A binder at this site on an SH3 domain-containing protein from Streptomyces had to meet two chemical demands together. The target's strands presented backbone groups that needed hydrogen-bond partners, and among them lay valine, alanine and isoleucine side chains that offered only nonpolar surface. Arginines bordered this patch, and the neighboring loops were built largely of small residues and prolines.

The target sequence was: MHLTRRLFTTAAAFVLATALSTAPPAAAAPTASAPCTSMWKAAHKVAVRKPAGNEGPVATTASPLVRYLRRGEKVRSCVVAIGRGGRSAYQECGGGSQWRIVLGGQVPARCLKRARP

The starting binder was a nanobody with this sequence: QVQLQESGGGLVQAGGSLRLSCTTSGRTSSIKAVSWFRQAPGEEREFVGAIFLSDGITYYADSVKGRFTISRDNAKNTFYLQMNSLKTEDTAVYYCAAIRGRRPIFSANEYYYWGQGTQVTVSS

Backbone model:
Amino acid sequence: MHLTRRLFTTAAAFVLATALSTAPPAAAAPTASAPCTSMWKAAHKVAVRKPAGNEGPVATTASPLVRYLRRGEKVRSCVVAIGRGGRSAYQECGGGSQWRIVLGGQVPARCLKRARP
Amino acid sequence: QVQLQESGGGLVQAGGSLRLSCTTSGRTSSIKAVSWFRQAPGEEREFVGAIFLSDGITYYADSVKGRFTISRDNAKNTFYLQMNSLKTEDTAVYYCAAIRGRRPIFSANEYYYWGQGTQVTVSS
């Protein structure tokens, strides 16, 4: 019988719980947001544009290009921006001034049609 | 620190109209947009619309486009949601919220300044 005594059996309890007792009052959790499930389809190639920092919040036909939607590409969107004409007006797709909000930017709303998910 | 308070909720018949108000106070100079959200029982908060303070451009959810209009008073402290052609599916608690800085404005989780909400009930 060989009893080997090992001196390393004292586990140091790491006290990590003290950080919770000194935390400031917790900020309210962010509010959960309803998901957007509406789908829209591009009838032809159309630019997705994002207003530059020196523009208003609605895109124009001169706004920076982010990407193109291909013909038949579906995108998710539940929101439109209401432009007031002038710089936000577009002639494409029968003309208008409403811009559909999609991932990464905005598209002339008349260039998209409601699609099934 | 921004405080918001909604008012003007109530009971209205379908096809009717109602105007909600949102009064802002506190450190309001940094607000970029004021938005309206709504929450029906058992649902998450849904974006209704927003107004950008810099140029007054408005955004609307498809569910309300053409029926609801957002505006701001000349004193710049009060924002309105004019709701026309109300439907029973518009029944919800309506909240106004404010956002600062460059953040997405269409998701409730981007907002930290909220009013307490006002109930709108649309009866058939």

All the structures and binding effects described here came from computation, and none was measured in an experiment.

In the starting model, CDR2 and the framework following it ran along a target strand, with binder Thr58, Tyr60 and Asp62 making main-chain hydrogen bonds to target Ile82, Val80 and Cys78, respectively. Asp62 also formed a salt bridge with target Arg100. Binder Phe52, Asp55, Ile57 and Tyr59 gathered around Pro57 in a target loop, while binder Phe47 and Phe106 covered target Val79. Another target loop, from Thr31 to Ala34, lay against the nanobody's framework residues Glu44, Arg45 and Trp114 and its CDR3 residues Ala108 and Asn109. Each mutant was made from the best design so far and compared with it.

Phe52Asp, in CDR2, ranked worse than the starting design. The phenylalanine ring had rested on target Pro57, whereas the aspartate found no lasting partner. Binder Tyr59 also lost both its packing against that proline and its hydrogen bond to the proline's backbone. Aromatic rings pair well with the nonpolar face of proline, and a short carboxylate was probably unable to supply that surface. Phe52 was kept.

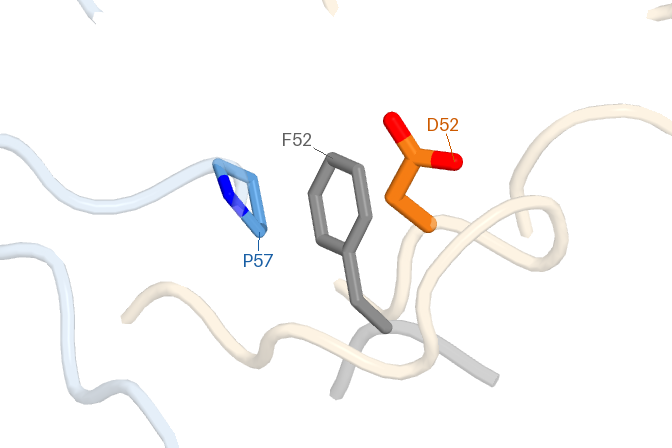
Phe52Asp is shown beside target Pro57, with the old side chain in gray, the new one in orange and the target in blue. Only one of the repeated predictions is pictured each time, with dashes for its possible hydrogen bonds; only those that persist from model to model count as bonds in the text.

Gly56Tyr, further along CDR2, left the ranking essentially unchanged. The glycine had only grazed target Arg84, and the tyrosine settled on nothing in the target. The loop apparently had room for a large ring here but gained no useful surface from it, and the replacement was not carried forward.

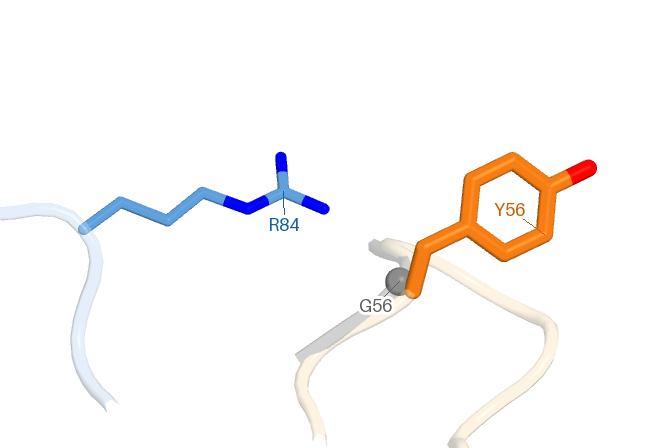
Gly56Tyr in the binder is shown with target Arg84.

Tyr59Arg, at the end of CDR2, was predicted to destabilize the complex greatly. The tyrosine had spanned loop and strands, lying against target Pro57, Val79, Ala81 and Ile101 while hydrogen bonding to the backbone of Pro57. The arginine mutant could not be placed reliably on the target, so its contacts could not be read. Plausibly, a flexible, charged side chain was a poor substitute for a flat ring in such nonpolar surroundings.

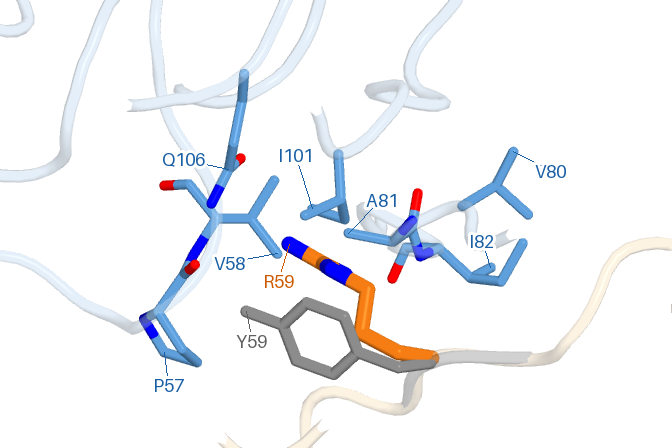
The Tyr59Arg mutant is laid onto the earlier design's pose, among target residues including Pro57, Ala81 and Ile101.

With Tyr59Val, the nanobody was predicted to bind worse than the starting design. Valine still touched target Ala81, but it no longer reached Pro57, Val79 or Ile101, and it had no hydroxyl to offer the proline's backbone. This suggested that nonpolar character alone was insufficient, and that the position also depended on the reach or the polar tip of tyrosine.

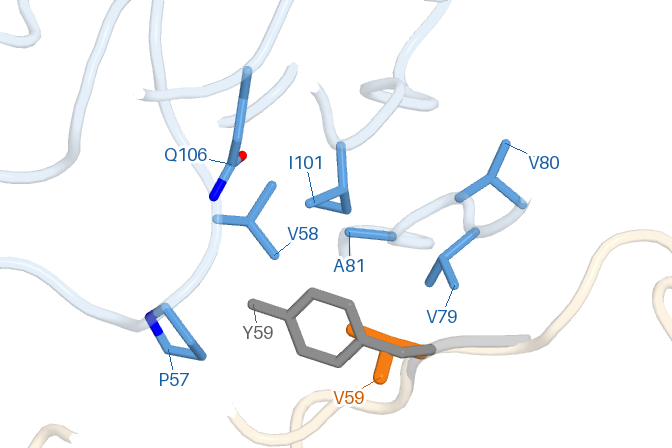
Tyr59Val is shown with surrounding target residues, including Pro57, Val79, Ala81 and Ile101.

The neighboring CDR2 replacement, Thr58Ala, ranked lower. Alanine preserved the main-chain hydrogen bond to target Ile82, and the contacts that disappeared were elsewhere, where binder Arg45 and Trp114 had met target Thr31. The local contacts therefore did not explain the result. One possibility was that alanine, which favors an extended backbone less than threonine does, gave this segment less support.

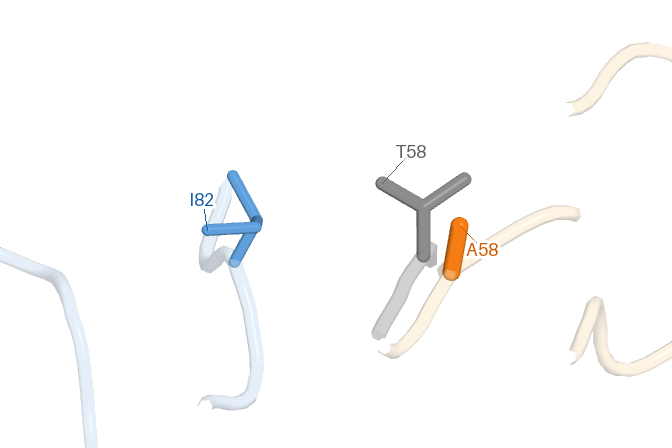
Thr58Ala is shown next to target Ile82.

Tyr59Ile ranked far worse than the starting design, which remained the best design so far. No dependable arrangement of the complex emerged, so it was unclear whether any of the tyrosine's packing survived. Isoleucine is hydrophobic, but it branches near the backbone and has neither a flat face nor a hydroxyl. Taken with arginine and valine, it pointed to a need for the particular shape and chemistry of tyrosine, although these mutants did not separate the contribution of the ring from that of its hydrogen bond.

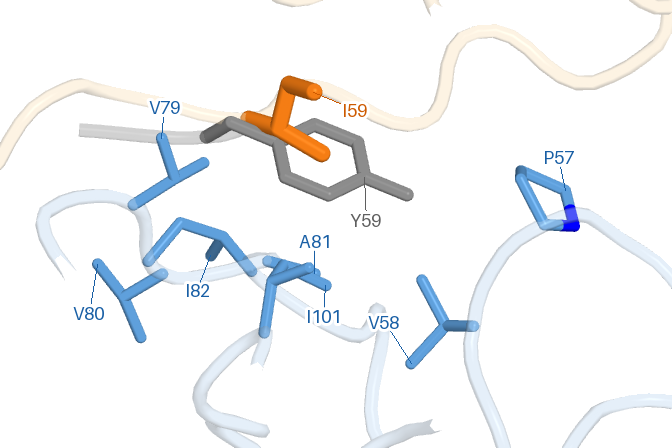
Tyr59Ile is shown amid target residues that include Pro57, Val79, Ala81 and Ile101.

Thr58Leu was predicted to stabilize the complex greatly. Leucine retained the main-chain hydrogen bond to target Ile82 and added side-chain packing against the same residue, which threonine had lacked. Nearby, binder Lys65 gained a hydrogen bond to target Gln98 and no longer sat close to the like charge of target Arg100. The likeliest reading was that leucine reinforced the backbone pairing with a hydrophobic contact, perhaps helped by the more comfortable position of the lysine. This mutant became the best design so far.

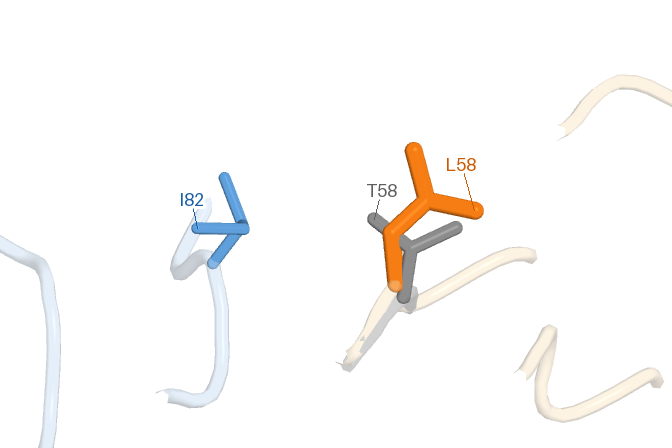
Thr58Leu is shown alongside target Ile82.

On that Leu58 background, the CDR3 replacement Ala108Tyr ranked far lower. Alanine had fitted against target Thr31 and Ser33, with its backbone hydrogen bonded to Ser33; tyrosine kept only the packing on Ser33. Target Thr31 also lost its contacts with binder Arg45 and Trp114 and its main-chain hydrogen bond with binder Asn109. The ring seemed too large to let this target loop lie closely against the nanobody.

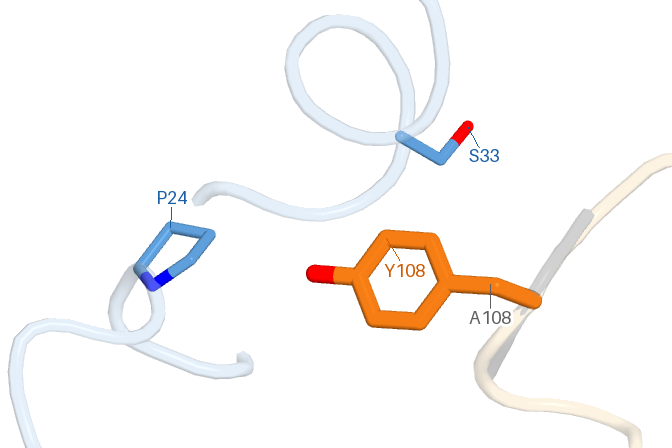
Ala108Tyr is shown with target Pro24 and Ser33, with the old binder laid onto the new pose.

Leu58Ile was predicted to bind much worse than the leucine design. The main-chain bond to target Ile82 persisted, but the side-chain packing vanished, as did a hydrogen bond that the backbone of binder Gly56 had made to target Arg84 in that design. Since leucine and isoleucine are isomers, shape was the probable cause. Leucine branches one carbon further from the backbone, which may have put its methyl groups where Ile82 could meet them.

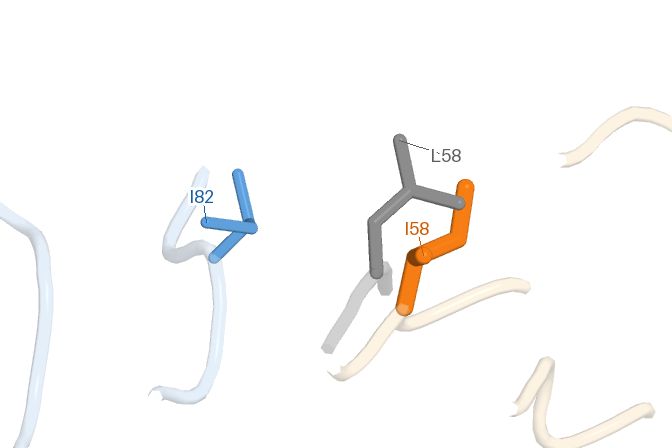
Leu58Ile in the binder is shown with target Ile82.

A large drop in rank followed Ala108Phe. The phenylalanine held no persistent contact with the target, giving up the alanine's interactions with Thr31 and Ser33. The framework was affected too: binder Glu44 came away from target Ala34, and binder Arg45 lost its packing on Thr31 and its main-chain bond to Ala34. With both aromatic residues faring badly, bulk was a more likely culprit than the tyrosine hydroxyl.

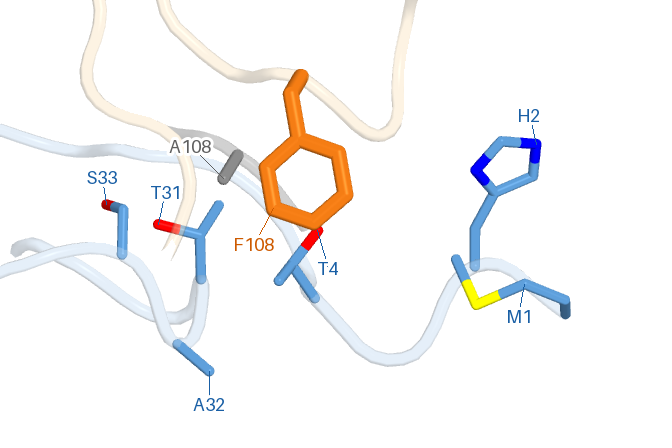
Ala108Phe is shown with target Thr31, Ala32 and Ser33 and the target's N-terminal Met1, His2 and Thr4.

Ala108Val ranked about level with the best design so far. Valine kept the backbone hydrogen bond to target Ser33 and lay against Pro30, Ala32 and Ser33. Binder Arg45 and Trp114 switched from target Thr31 to Pro30, binder Glu46 picked up target Ala34, and binder Asn109 lost its bond to Thr31. The target loop appeared to absorb a modest increase in size by shifting, trading old contacts for others of similar worth. Alanine stayed in the design.

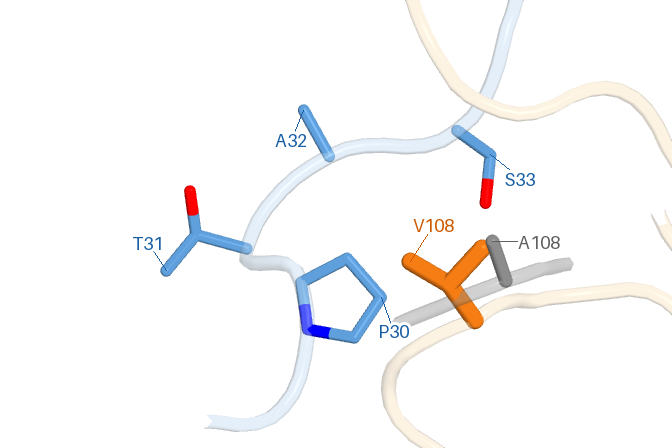
Ala108Val is shown beside the target loop from Pro30 to Ser33.

Back in CDR2, Phe52Ile was predicted to destabilize the complex severely. Isoleucine failed to maintain the ring's contact with target Pro57. In addition, binder Leu58 lost its packing against target Ile82, and binder Lys65 again lay near the positive charge of target Arg100. A charged and an aliphatic replacement had now both lost the proline, suggesting that the broad aromatic face mattered and might also help to seat the rest of CDR2.

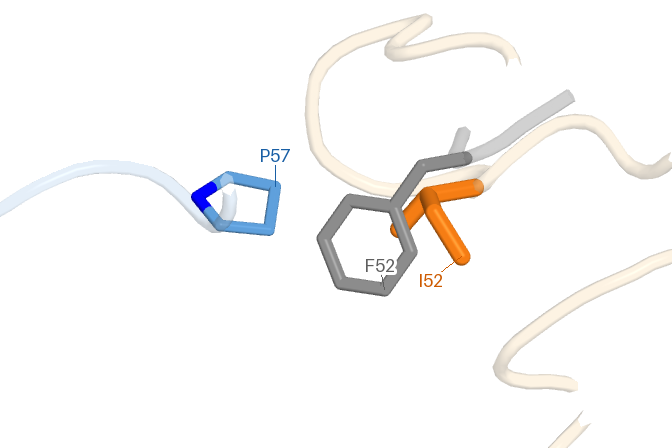
Phe52Ile is shown near target Pro57.

The Leu58Phe mutant ranked far below its leucine parent. Phenylalanine preserved the main-chain bond to target Ile82 without packing against that residue, and binder Lys65 was once more close to target Arg100. A larger hydrophobic side chain thus did not reproduce the contact. Of the residues tried at this position, only leucine packed on Ile82, which argued for a narrow steric preference, and it was retained.

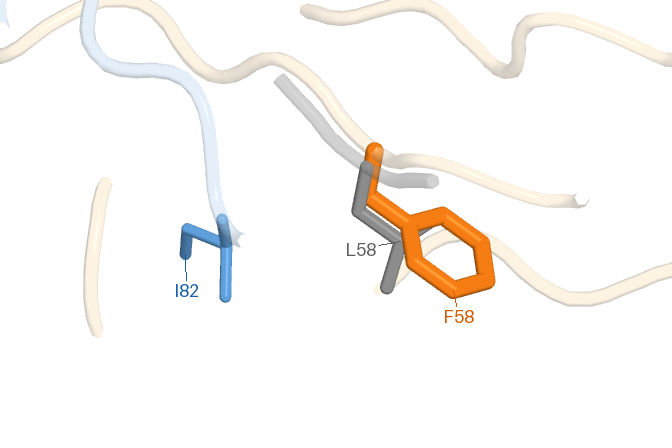
Leu58Phe is shown together with target Ile82.

Asp55Arg, a charge reversal in CDR2, was predicted to bind much better. The aspartate had rested against target Pro57; the arginine instead made a hydrogen bond through its backbone to target Arg84, while binder Ile57 stopped packing on Arg84. The new side chain formed no salt bridge, so the contacts explained the size of the gain only in part. The replacement may have favored a loop conformation that presented its backbone to Arg84. Carrying both Arg55 and Leu58, this mutant became the best design so far.

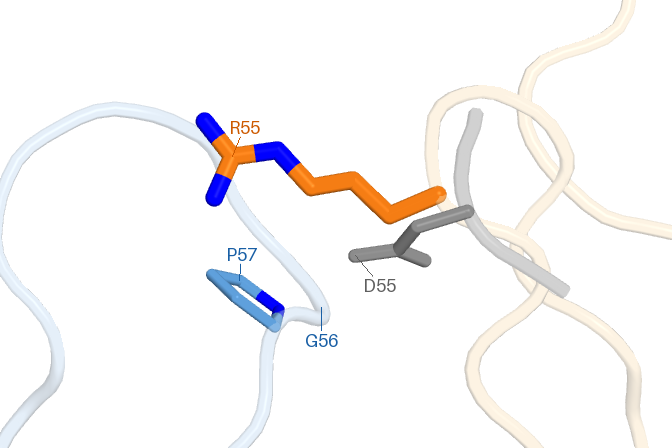
Asp55Arg is shown with the target's Gly56 and Pro57.

Arg102Asn, in CDR3, made no appreciable difference to the ranking against that design. Neither arginine nor asparagine engaged the target in a sustained way. Shortening the side chain and removing its charge presumably mattered little because the position lay outside the working interface, and the arginine was left in place.

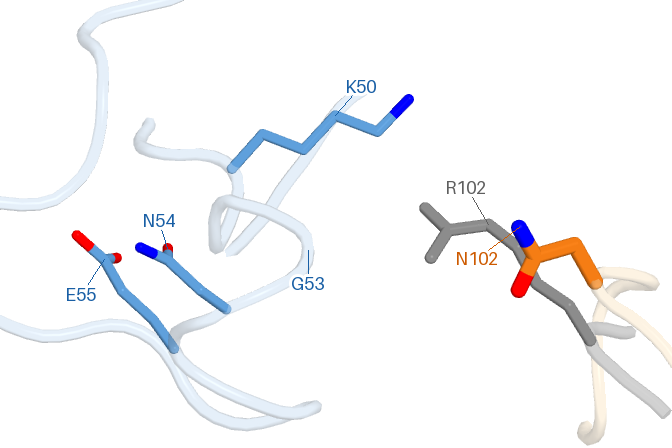
Arg102Asn is shown with target Lys50, Gly53, Asn54 and Glu55.

Predicted binding was about the same with the CDR2 replacement Ile57Glu. Glutamate lay against target Pro57 and Val58 as isoleucine had, probably using its methylene groups while its carboxylate stayed solvated. Binder Gly56 lost its backbone bond to target Arg84, binder Trp114 lost target Thr31, and binder Arg55 came near the like charge of target Arg87. Those changes looked unfavorable, and the contacts did not reveal what offset them. The replacement was not adopted.

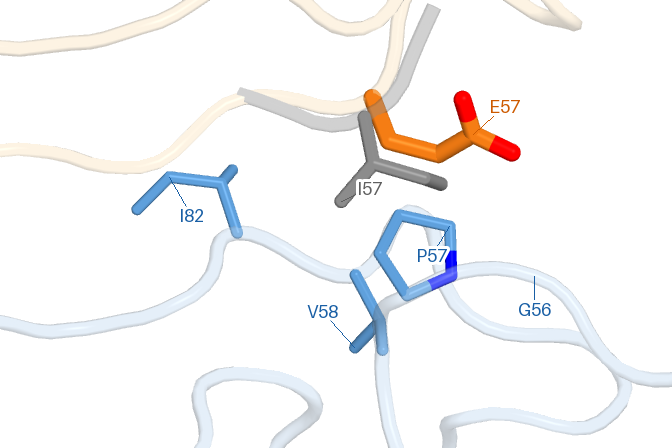
Ile57Glu is shown among the target's Gly56, Pro57, Val58 and Ile82.

Gly101Ala, in CDR3, ranked neither clearly higher nor clearly lower. This binder position had no stable contact with the target before or after the change. Adding a methyl group restricts the backbone conformations open to glycine, but the loop seemed to accept that without cost or benefit, and glycine was kept.

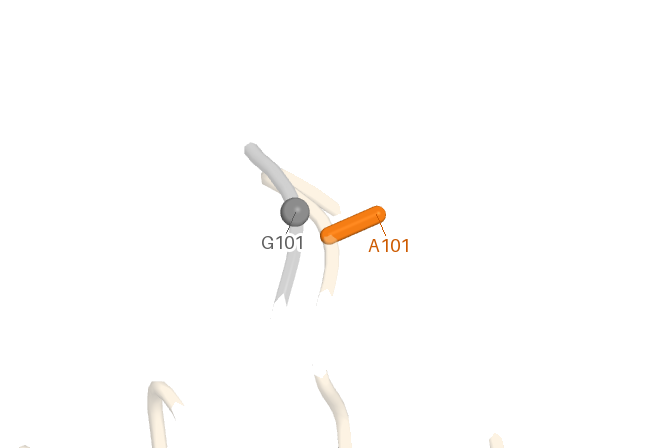
Gly101Ala is shown in the binder, with no target residue close enough to be drawn.

Ser107Val, also in CDR3, ranked worse. Both side chains only brushed target Ser33, but in the mutant binder Tyr59 lost its packing against target Ile101. The adjacent binder residue, Phe106, also lay on Ile101, so a branched side chain might have disturbed that cluster indirectly. The contacts at position 107 itself offered no explanation, and serine remained.

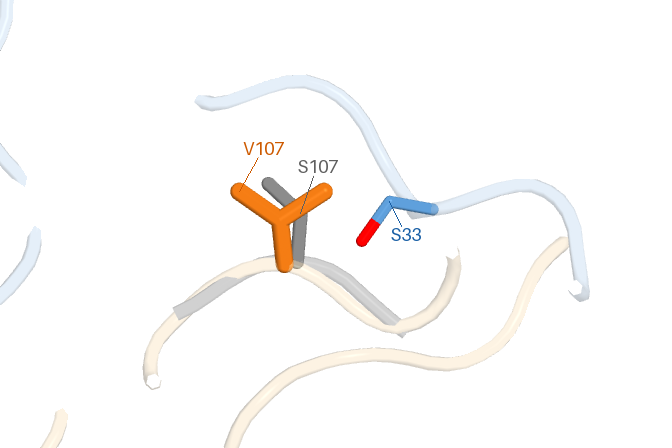
Ser107Val is shown next to target Ser33.

The best design overall was Asp55Arg/Thr58Leu, which ranked far better than the starting nanobody and had a confidently predicted interface.

Its sequence was: QVQLQESGGGLVQAGGSLRLSCTTSGRTSSIKAVSWFRQAPGEEREFVGAIFLSRGILYYADSVKGRFTISRDNAKNTFYLQMNSLKTEDTAVYYCAAIRGRRPIFSANEYYYWGQGTQVTVSS

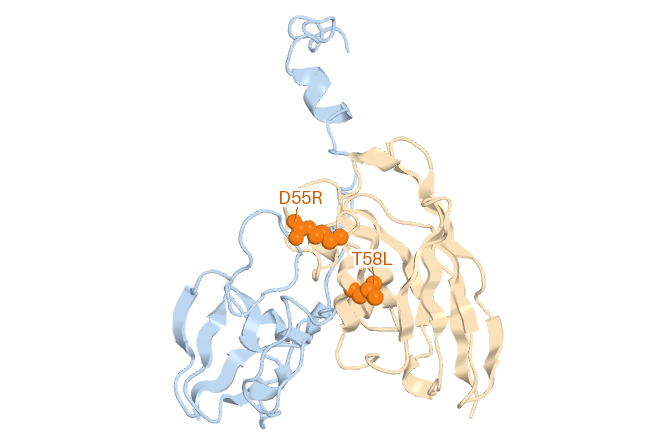
The whole final complex is shown with the target in pale blue, the binder in pale orange and the side chains from Asp55Arg/Thr58Leu as orange spheres.

For this target, the predictions favored a binder that paired its backbone with the strand from Cys78 to Ile82 and covered the adjoining nonpolar surface with closely fitting side chains. Binder positions 58, 60 and 62 supplied the pairing. Position 58 did best as leucine, which also packed on target Ile82. Position 59 favored tyrosine, which in the final model reached the backbone of target Pro57 while lying on Ala81 and Ile101, and position 52 favored phenylalanine over either alternative tried. Arginine was strongly preferred to aspartate at 55, where its backbone and that of binder Gly56 engaged target Arg84. Binder Phe47 and Phe106 on target Val79, Asp62 against target Arg100, Lys65 at target Gln98, and Glu44, Arg45 and Trp114 along the target's Thr31 to Ala34 loop also contributed contacts, though none was tested by replacement.

Against that loop, the predictions favored a small residue at binder position 108, either alanine or valine, and serine over valine at 107. The replacements tried at binder positions 56, 57, 101 and 102 were tolerated but brought no gain. The changes to avoid were aromatic bulk at 108, loss of the rings at 52 and 59, and the exchange of Leu58 for another side chain merely because it too was hydrophobic.